# Fitting a nanobody to an acidic face of YwnH

How does a protein grip a surface where charged and oily groups lie side by side? This site on the putative phosphinothricin acetyltransferase YwnH mixes glutamates with aromatic rings across helices, strands and loops. A nanobody must cover the nonpolar patches while giving any buried polar group a partner in place of water.

Target sequence: MTLRLAEHRDLEAVVAIYNSTIASRMVTADTEPVTPEDRMEWFSGHTESRPLYVAEDENGNVAAWISFETFYGRPAYNKTAEVSIYIDEACRGKGVGSYLLQEALRIAPNLGIRSLMAFIFGHNKPSLKLFEKHGFAEWGLFPGIAEMDGKRYDLKILGRELS

Starting nanobody: QVQLQESGGGLVQPGGSLRLSCAASGRIDDNYVMSWFRQAPGKEREFVATAGWEPNRTFYADSVQGRFTVSRDNAKNTVYLQMNSLKPEDTAVYYCAIYVGGRPFGSYRYWGQGTQVTVSS

Modelled complex:
Amino acid sequence: MTLRLAEHRDLEAVVAIYNSTIASRMVTADTEPVTPEDRMEWFSGHTESRPLYVAEDENGNVAAWISFETFYGRPAYNKTAEVSIYIDEACRGKGVGSYLLQEALRIAPNLGIRSLMAFIFGHNKPSLKLFEKHGFAEWGLFPGIAEMDGKRYDLKILGRELS
Amino acid sequence: QVQLQESGGGLVQPGGSLRLSCAASGRIDDNYVMSWFRQAPGKEREFVATAGWEPNRTFYADSVQGRFTVSRDNAKNTVYLQMNSLKPEDTAVYYCAIYVGGRPFGSYRYWGQGTQVTVSS
């Protein structure tokens, strides 16, 4: 896979990849697909310091993305960011998550990020293990705050210092 | 707090043009996105156009693509909506909004008071 900054034309692919993860109930708290219009403002808010990257497969198709998000938006937190990694469900496995997380960890210090955080459902054991393998530790737990299909789920906050 | 002041609305003939402005004032904590929405009588508020923080991050609803142009002047904290080839279907109250994205604590949006645009012969 080849990583590049997201461009205007990538919005539909980014949304399609996000929507592909909904059915598992493992990745996102949205339970219904979103539209490109639902995400235009979010997409447009990324900058050089909080970028959105897309990952292209060998055929040049966008198959995954990495977002760096502002944490809370107050000046005291400007060296803290959230990272999200979304992989098209058809492309999951085969070490793609580890590759993308390694790339995120390589990029983040160059963006001035000192603390990197990820928000992962407590039942998403594969993602929790992946992040822990790369030096993330549990910094917090929100017990039972997500409800999907009548069931309640924990949200974990994993964090890592970068220097 | 953030305050938004829209101007430029009015009555115009079909095929005419209007330019809306929205000036932001007050404390804005981070990079922000400015957007235009509209609401016609009896309809839900709908998205019109977005001007992202960086100049090349603009998006338009299909219904206005090619007729409307959004731009911003960050030195003045002002966004503009140039509306050309206006149709009666464009009649609505036009709202300016500031969007500040922030996951995990969610995004938030500040709204202007709105400016009326009426396209009528």

Every structure and every change in binding here comes from computation, not measurement. Numbering runs sequentially along each chain, with no antibody scheme. Each step edits the baseline, the best design so far, and is judged against it. Edits are always in the binder, whose binding loops are CDR1, CDR2 and CDR3.

## Step 1: D30Y

D30, in CDR1, rests against target T70. Is the D30Y variant expected to keep, gain or lose binding?

Result: Likely to lose binding, so the baseline stands. No reliable pose emerges. This spot may prefer a small polar group to a bulky ring.

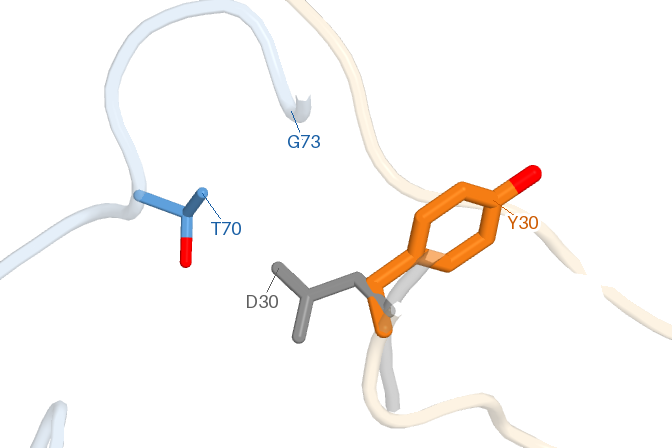
D30Y near target T70 and G73, with the old side chain gray, the new one orange and target residues blue. In every panel, a dashed line is a polar contact in that particular model; the discussion ignores those that don't recur across predictions.

## Step 2: N31S/Y99A

N31 in CDR1 grazes target T47, while Y99 in CDR3 packs against target E41 and W42. Is complex formation favoured or disfavoured by N31S/Y99A?

Result: Strongly disfavoured in the prediction, and the pair is dropped. The binder's placement becomes uncertain. Losing the tyrosine ring could leave a hollow, but this step cannot separate the edits.

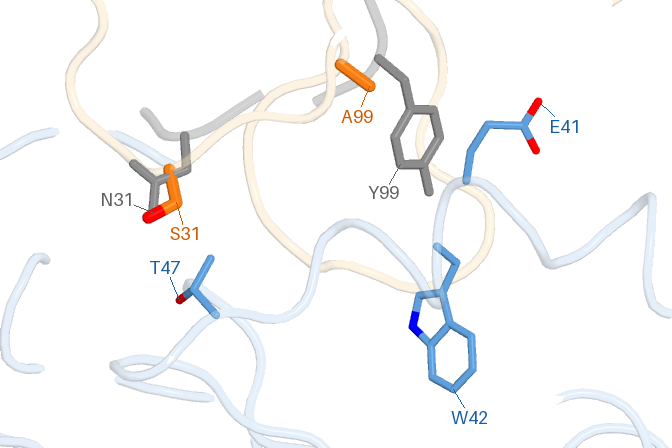
N31S/Y99A with target E41, W42 and T47.

## Step 3: E54W/Y99L/R103N/Y108R

E54 in CDR2 touches target T47 and hydrogen-bonds to the backbone of target E48, close to that residue's like charge. In CDR3, Y99 lies on target E41 and W42, R103 forms a salt bridge with target E82, and Y108 has no lasting contact. What does E54W/Y99L/R103N/Y108R do to binding?

Result: It impairs predicted binding and is discarded. The docking is unresolved. Giving up both a ring and a salt bridge may be costly, though no single edit can be blamed.

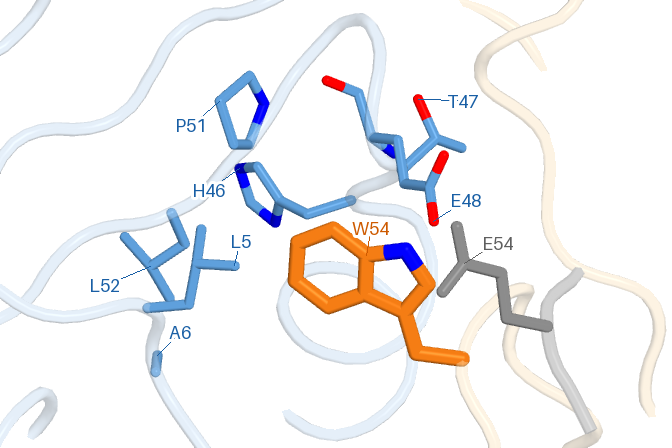
E54W among target L5, A6, H46, T47, E48, P51 and L52.

## Step 4: E54L

Binder E54 touches target T47 and bonds to the target's E48 backbone, at the price of bringing acids together. Should E54L keep, gain or lose binding?

Result: Likely to keep it, and the baseline stays. L54 packs against target E48 and the pose shifts. Binder W53 gains a backbone hydrogen bond with target S44, binder R57 meets target F43, and binder Y108 bonds to target E41. However, binder S35 and F37 let go of E41, and binder D29 loses its salt bridge to target R74. Gains and losses seem to cancel.

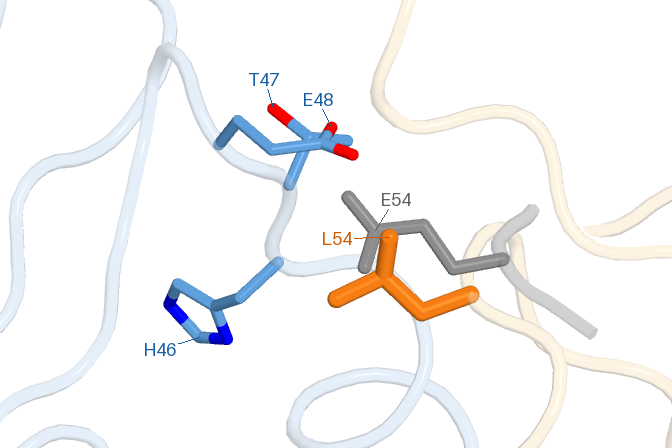
E54L beside target H46, T47 and E48.

## Step 5: S35Y/F59T

S35 in CDR1 hydrogen-bonds to target E41, and F59 in CDR2 covers target H8, M40, F43 and S44. Does S35Y/F59T favour or disfavour the complex?

Result: Heavily disfavoured in the model, and neither edit is kept. No dependable arrangement is found. Threonine probably covers too little of the patch, and tyrosine may crowd the space serine occupies.

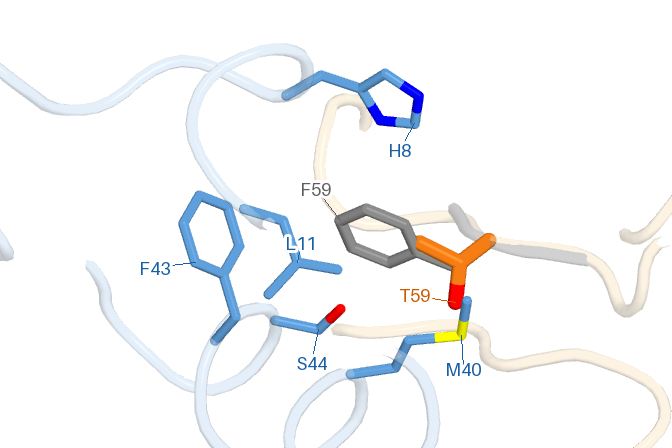
F59T, laid onto the baseline pose, with target H8, L11, M40, F43 and S44.

## Step 6: F105L

F105, in CDR3, leans on target Y72. How does F105L affect binding?

Result: It weakens predicted binding, so phenylalanine stays. The variant cannot be placed with confidence. Leucine is also hydrophobic, which suggests that the ring's size and flat shape matter.

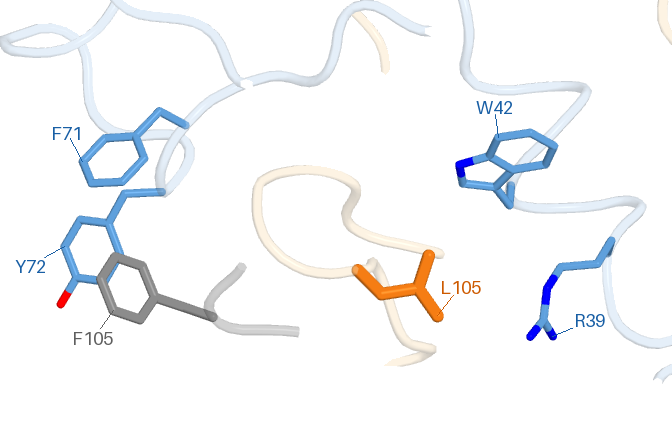
F105L, overlaid on the baseline pose, with target R39, W42, F71 and Y72.

## Step 7: V33K/P104F

V33 in CDR1 sits against target E41 and S44, and P104 in CDR3 against target F71 and F119. Would we expect V33K/P104F to keep, gain or lose binding?

Result: Likely to lose a great deal, and it is set aside. The pose is uncertain. Lysine near an acid and a ring near rings sound attractive, but either may be too large, and removing proline may loosen the loop.

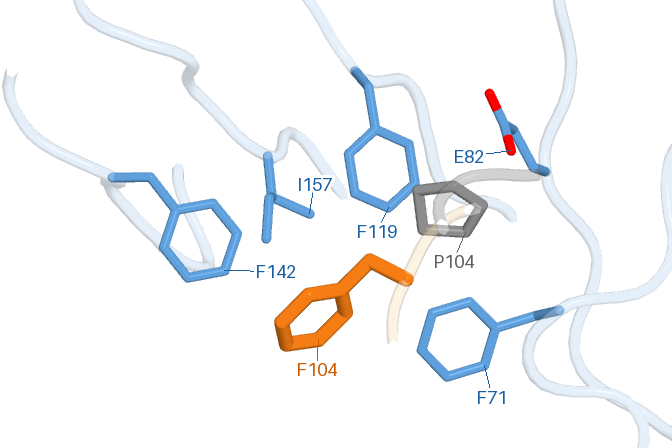
P104F with target F71, E82, F119, F142 and I157.

## Step 8: D30P

Binder D30 contacts target T70 from CDR1. Is association favoured or disfavoured by D30P?

Result: Strongly disfavoured by the calculation, so aspartate remains. No clear docking emerges. Proline restricts the backbone and, like tyrosine, removes a small polar side chain that this loop may need.

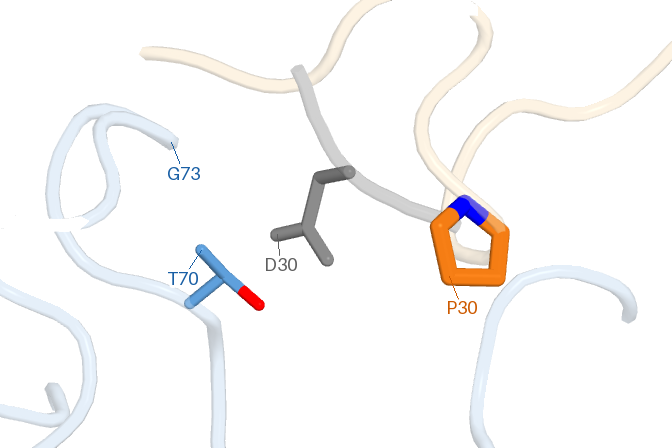
D30P, superposed on the baseline pose, near target T70 and G73.

## Step 9: V33N/E54Y/Y99P/F105I

Binder V33 touches target E41 and S44, and binder E54 meets target T47 and E48. In CDR3, Y99 contacts target E41 and W42, and F105 contacts target Y72. What does V33N/E54Y/Y99P/F105I do to binding?

Result: It severely impairs predicted binding and is not retained. The complex is poorly defined. Stripping aromatic rings from CDR3 is a plausible cause, though the edits cannot be disentangled.

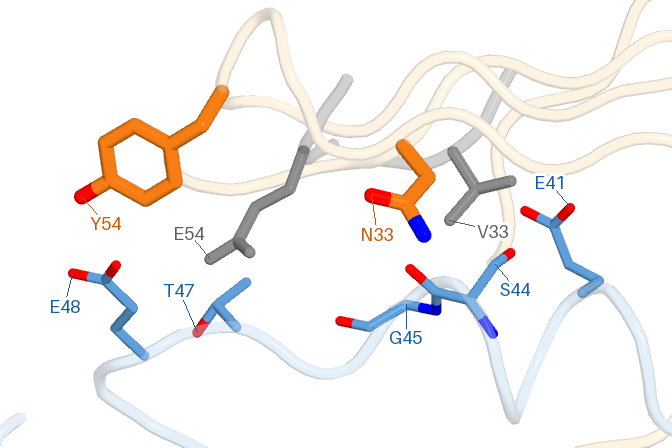
V33N/E54Y with target E41, S44, G45, T47 and E48.

## Step 10: S35Y/E54S

Binder S35 hydrogen-bonds to target E41, and binder E54 to the backbone of target E48. Is S35Y/E54S likely to keep, gain or lose binding?

Result: Likely to lose much of it, leaving the baseline in place. No trustworthy pose appears. Since position 54 tolerates leucine and S35Y also features in step 5, suspicion falls on bulk at 35, without proof.

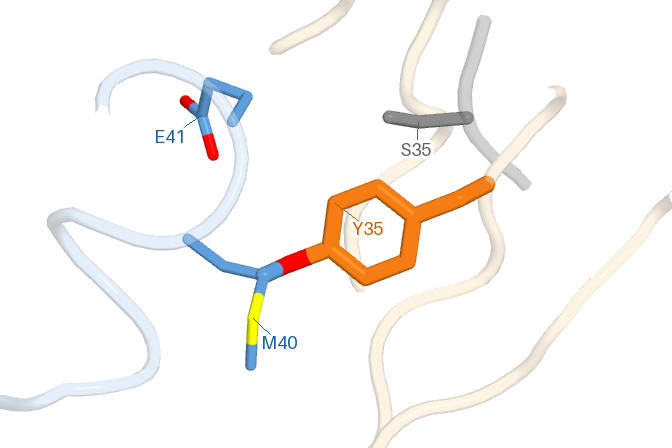
S35Y beside target M40 and E41.

## Step 11: G102E

G102, in CDR3, only brushes target T70. Does G102E favour or disfavour complex formation?

Result: Markedly disfavoured in the prediction, and the edit is dropped. The binder's position is unsettled. An added negative charge may be unwelcome near target E69 and E82.

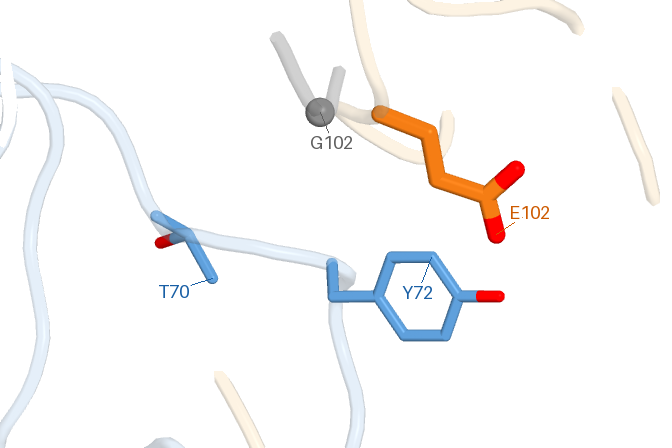
G102E with target T70 and Y72.

## Step 12: Y108H

Y108, in CDR3, makes no steady contact with the target. What does Y108H do to binding?

Result: It leaves predicted binding about unchanged, and the baseline is kept. Histidine makes no lasting contact either, so the swap probably has little to disturb.

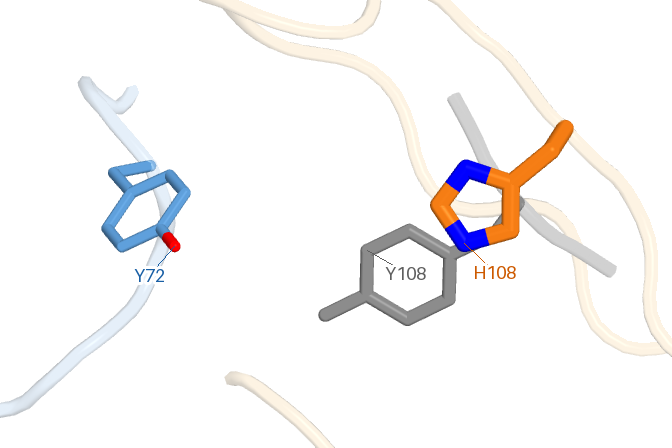
Y108H with target Y72.

## Step 13: G102Y

Binder G102 has no side chain and only just reaches target T70. Is G102Y expected to keep, gain or lose binding?

Result: Likely to lose binding, so glycine stays. The modelled placement is unreliable, leaving no contacts to explain the loss. In this baseline, the loop may depend on glycine's flexibility.

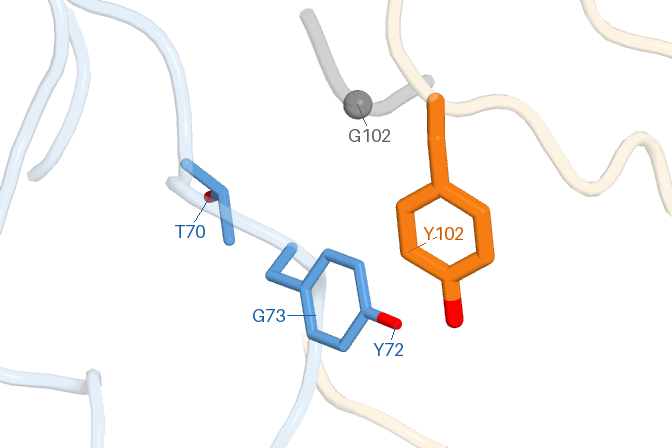
G102Y near target T70, Y72 and G73.

## Step 14: S35H/F105W

Binder S35 bonds to target E41, while binder F105 rests on target Y72. Is the complex favoured or disfavoured by S35H/F105W?

Result: Disfavoured in the model, and the pair is discarded. No convincing pose forms. Hydrogen bonding and aromatic packing remain chemically possible, so the extra size at either position may be the obstacle.

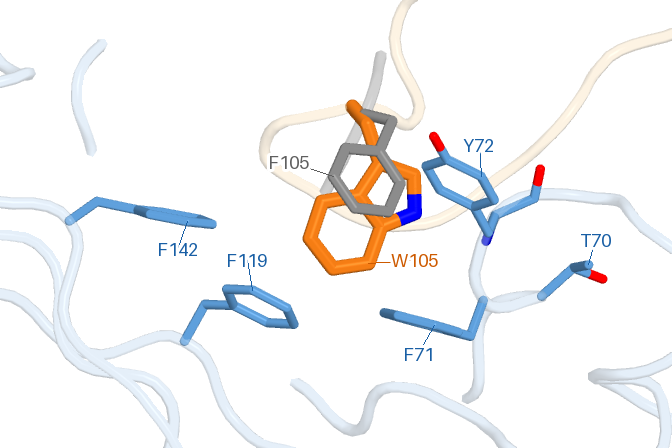
F105W among target T70, F71, Y72, F119 and F142.

## Step 15: E54L/R57Y

In CDR2, E54 lies against target T47 and near the like charge of target E48, while R57 hydrogen-bonds to the backbone of target A6. How does E54L/R57Y affect binding?

Result: It greatly enhances predicted binding and becomes the baseline. L54 packs against target T47 and E48. Y57 preserves the backbone bond and also lies against target A6, E7, F43 and S44.

Binder N31 gains a hydrogen bond to target T70. As in step 4, binder W53 and Y108 gain hydrogen bonds, while binder D29, S35 and F37 lose their contacts with target R74 or E41. Because E54L alone is neutral, the gain probably comes from Y57 adding a broad ring without sacrificing the bond, perhaps with help from L54.

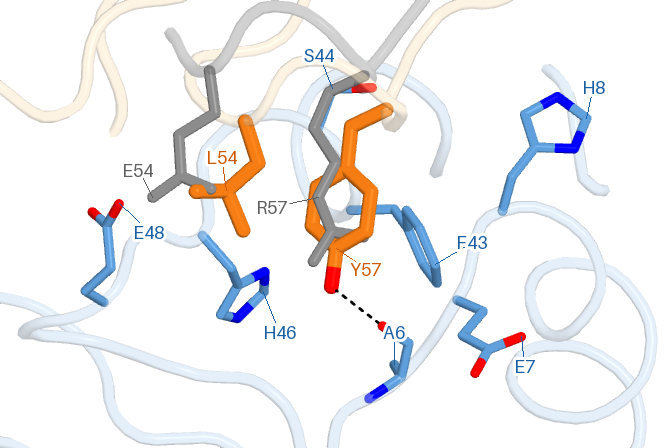
E54L/R57Y with target A6, E7, H8, F43, S44, H46 and E48.

## Step 16: N31Q/V33A/G102Y/G106S

In the new baseline's CDR1, N31 bonds to target T70 and V33 touches target S44. G102 and G106, in CDR3, have no steady target contact. Should N31Q/V33A/G102Y/G106S keep, gain or lose binding?

Result: Likely to gain binding, and all four edits carry forward. The longer Q31 hydrogen-bonds to target E69 and T70, including the T70 backbone. A33 fits against target E41 and S44, Y102 lies on target T70 and G73, and S106 makes no lasting contact.

Binder S35 and F37 regain target E41 as binder Y108 releases it. Binder D29 meets target G73, and binder L54 leaves target T47. Glutamine's reach and a closer fit around alanine may help, but neither is isolated. G102Y is unfavourable alone in step 13, so either its context matters or the other edits outweigh it.

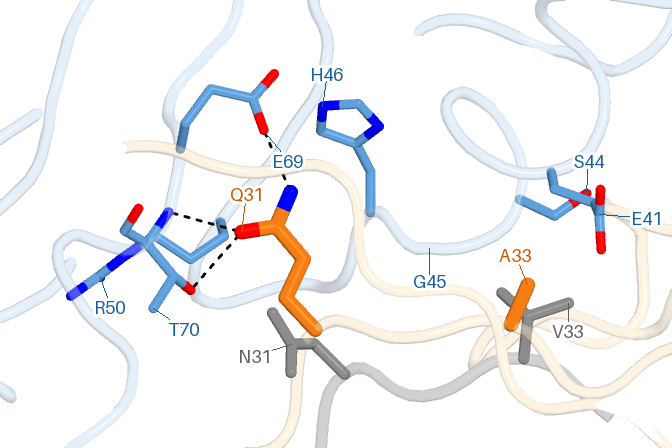
N31Q/V33A with target E41, S44, G45, H46, R50, E69 and T70.

## Step 17: Y99A

Binder Y99 still packs against target E41 and W42. Is complex formation favoured or disfavoured by Y99A?

Result: Strongly disfavoured in the prediction, so tyrosine stays. A99 touches target E41 but no longer reaches W42. Binder D29, F37 and R103 also lose packing against target G73, E41 and E82, respectively. The ring appears to support the wider interface, consistent with the losses in steps 2, 3 and 9.

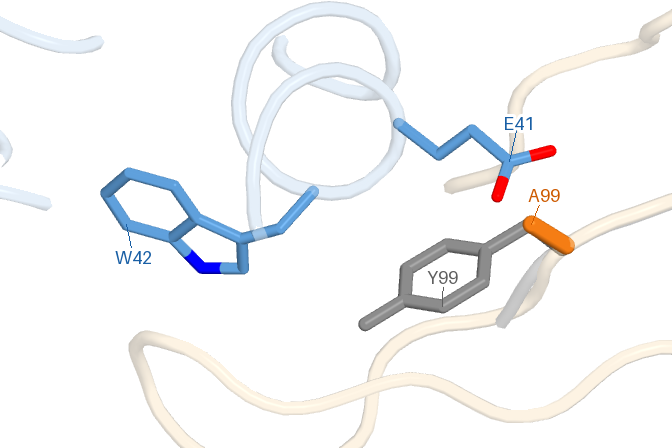
Y99A with target E41 and W42.

## Step 18: W53L

W53, in CDR2, rests against target T47. What does W53L do to binding?

Result: It enhances predicted binding and becomes the baseline. L53 keeps the T47 contact, and binder L54 regains it. Binder R103 adds a backbone hydrogen bond with target T70 and binder P104 packs against target F71, while binder Y57 loses target E7. The smaller side chain may let the loops settle more closely.

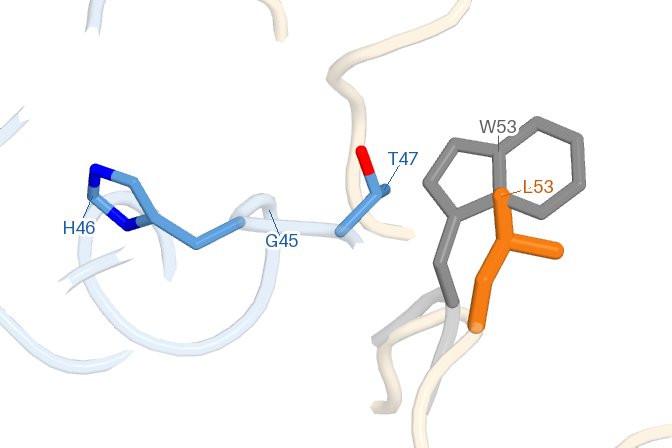
W53L beside target G45, H46 and T47.

## What does this target want from a binder?

The best design overall carries N31Q/V33A/W53L/E54L/R57Y/G102Y/G106S. It has a confidently modelled interface and far better predicted binding than the start.

Final nanobody: QVQLQESGGGLVQPGGSLRLSCAASGRIDDQYAMSWFRQAPGKEREFVATAGLLPNYTFYADSVQGRFTVSRDNAKNTVYLQMNSLKPEDTAVYYCAIYVGYRPFSSYRYWGQGTQVTVSS

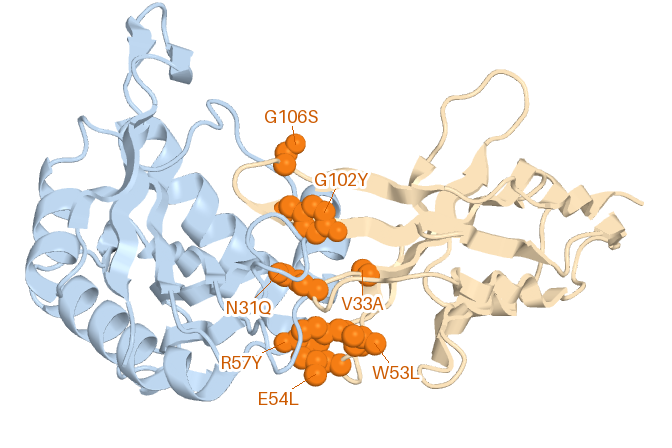
The whole final complex, with the target pale blue, the binder pale orange and side chains that differ from the start as orange spheres.

The predictions favour aromatic rings over the target's nonpolar patches: binder Y99 on target W42, binder F105 on target Y72, and binder Y57 and F59 around target F43. Y57 also offers a hydrogen bond to the target backbone. Leucines suit binder positions 53 and 54, beside target T47 and E48, and compact binder P104 fits against target F71 and F119.

The target's acids find polar partners in the preferred model. Binder S35 and R109 meet target E41, binder R103 pairs with target E82, and binder Q31 reaches target E69 and T70. Small side chains appear to suit binder positions 30, 33 and 35, although the evidence for 33 and 35 comes only from combined edits.

The predictions argue against removing the ring at binder position 99, putting leucine at 105, placing tyrosine or proline at 30, or adding an acid at 102. They favour matching each side chain's size to its spot, and judging each edit alongside its neighbours.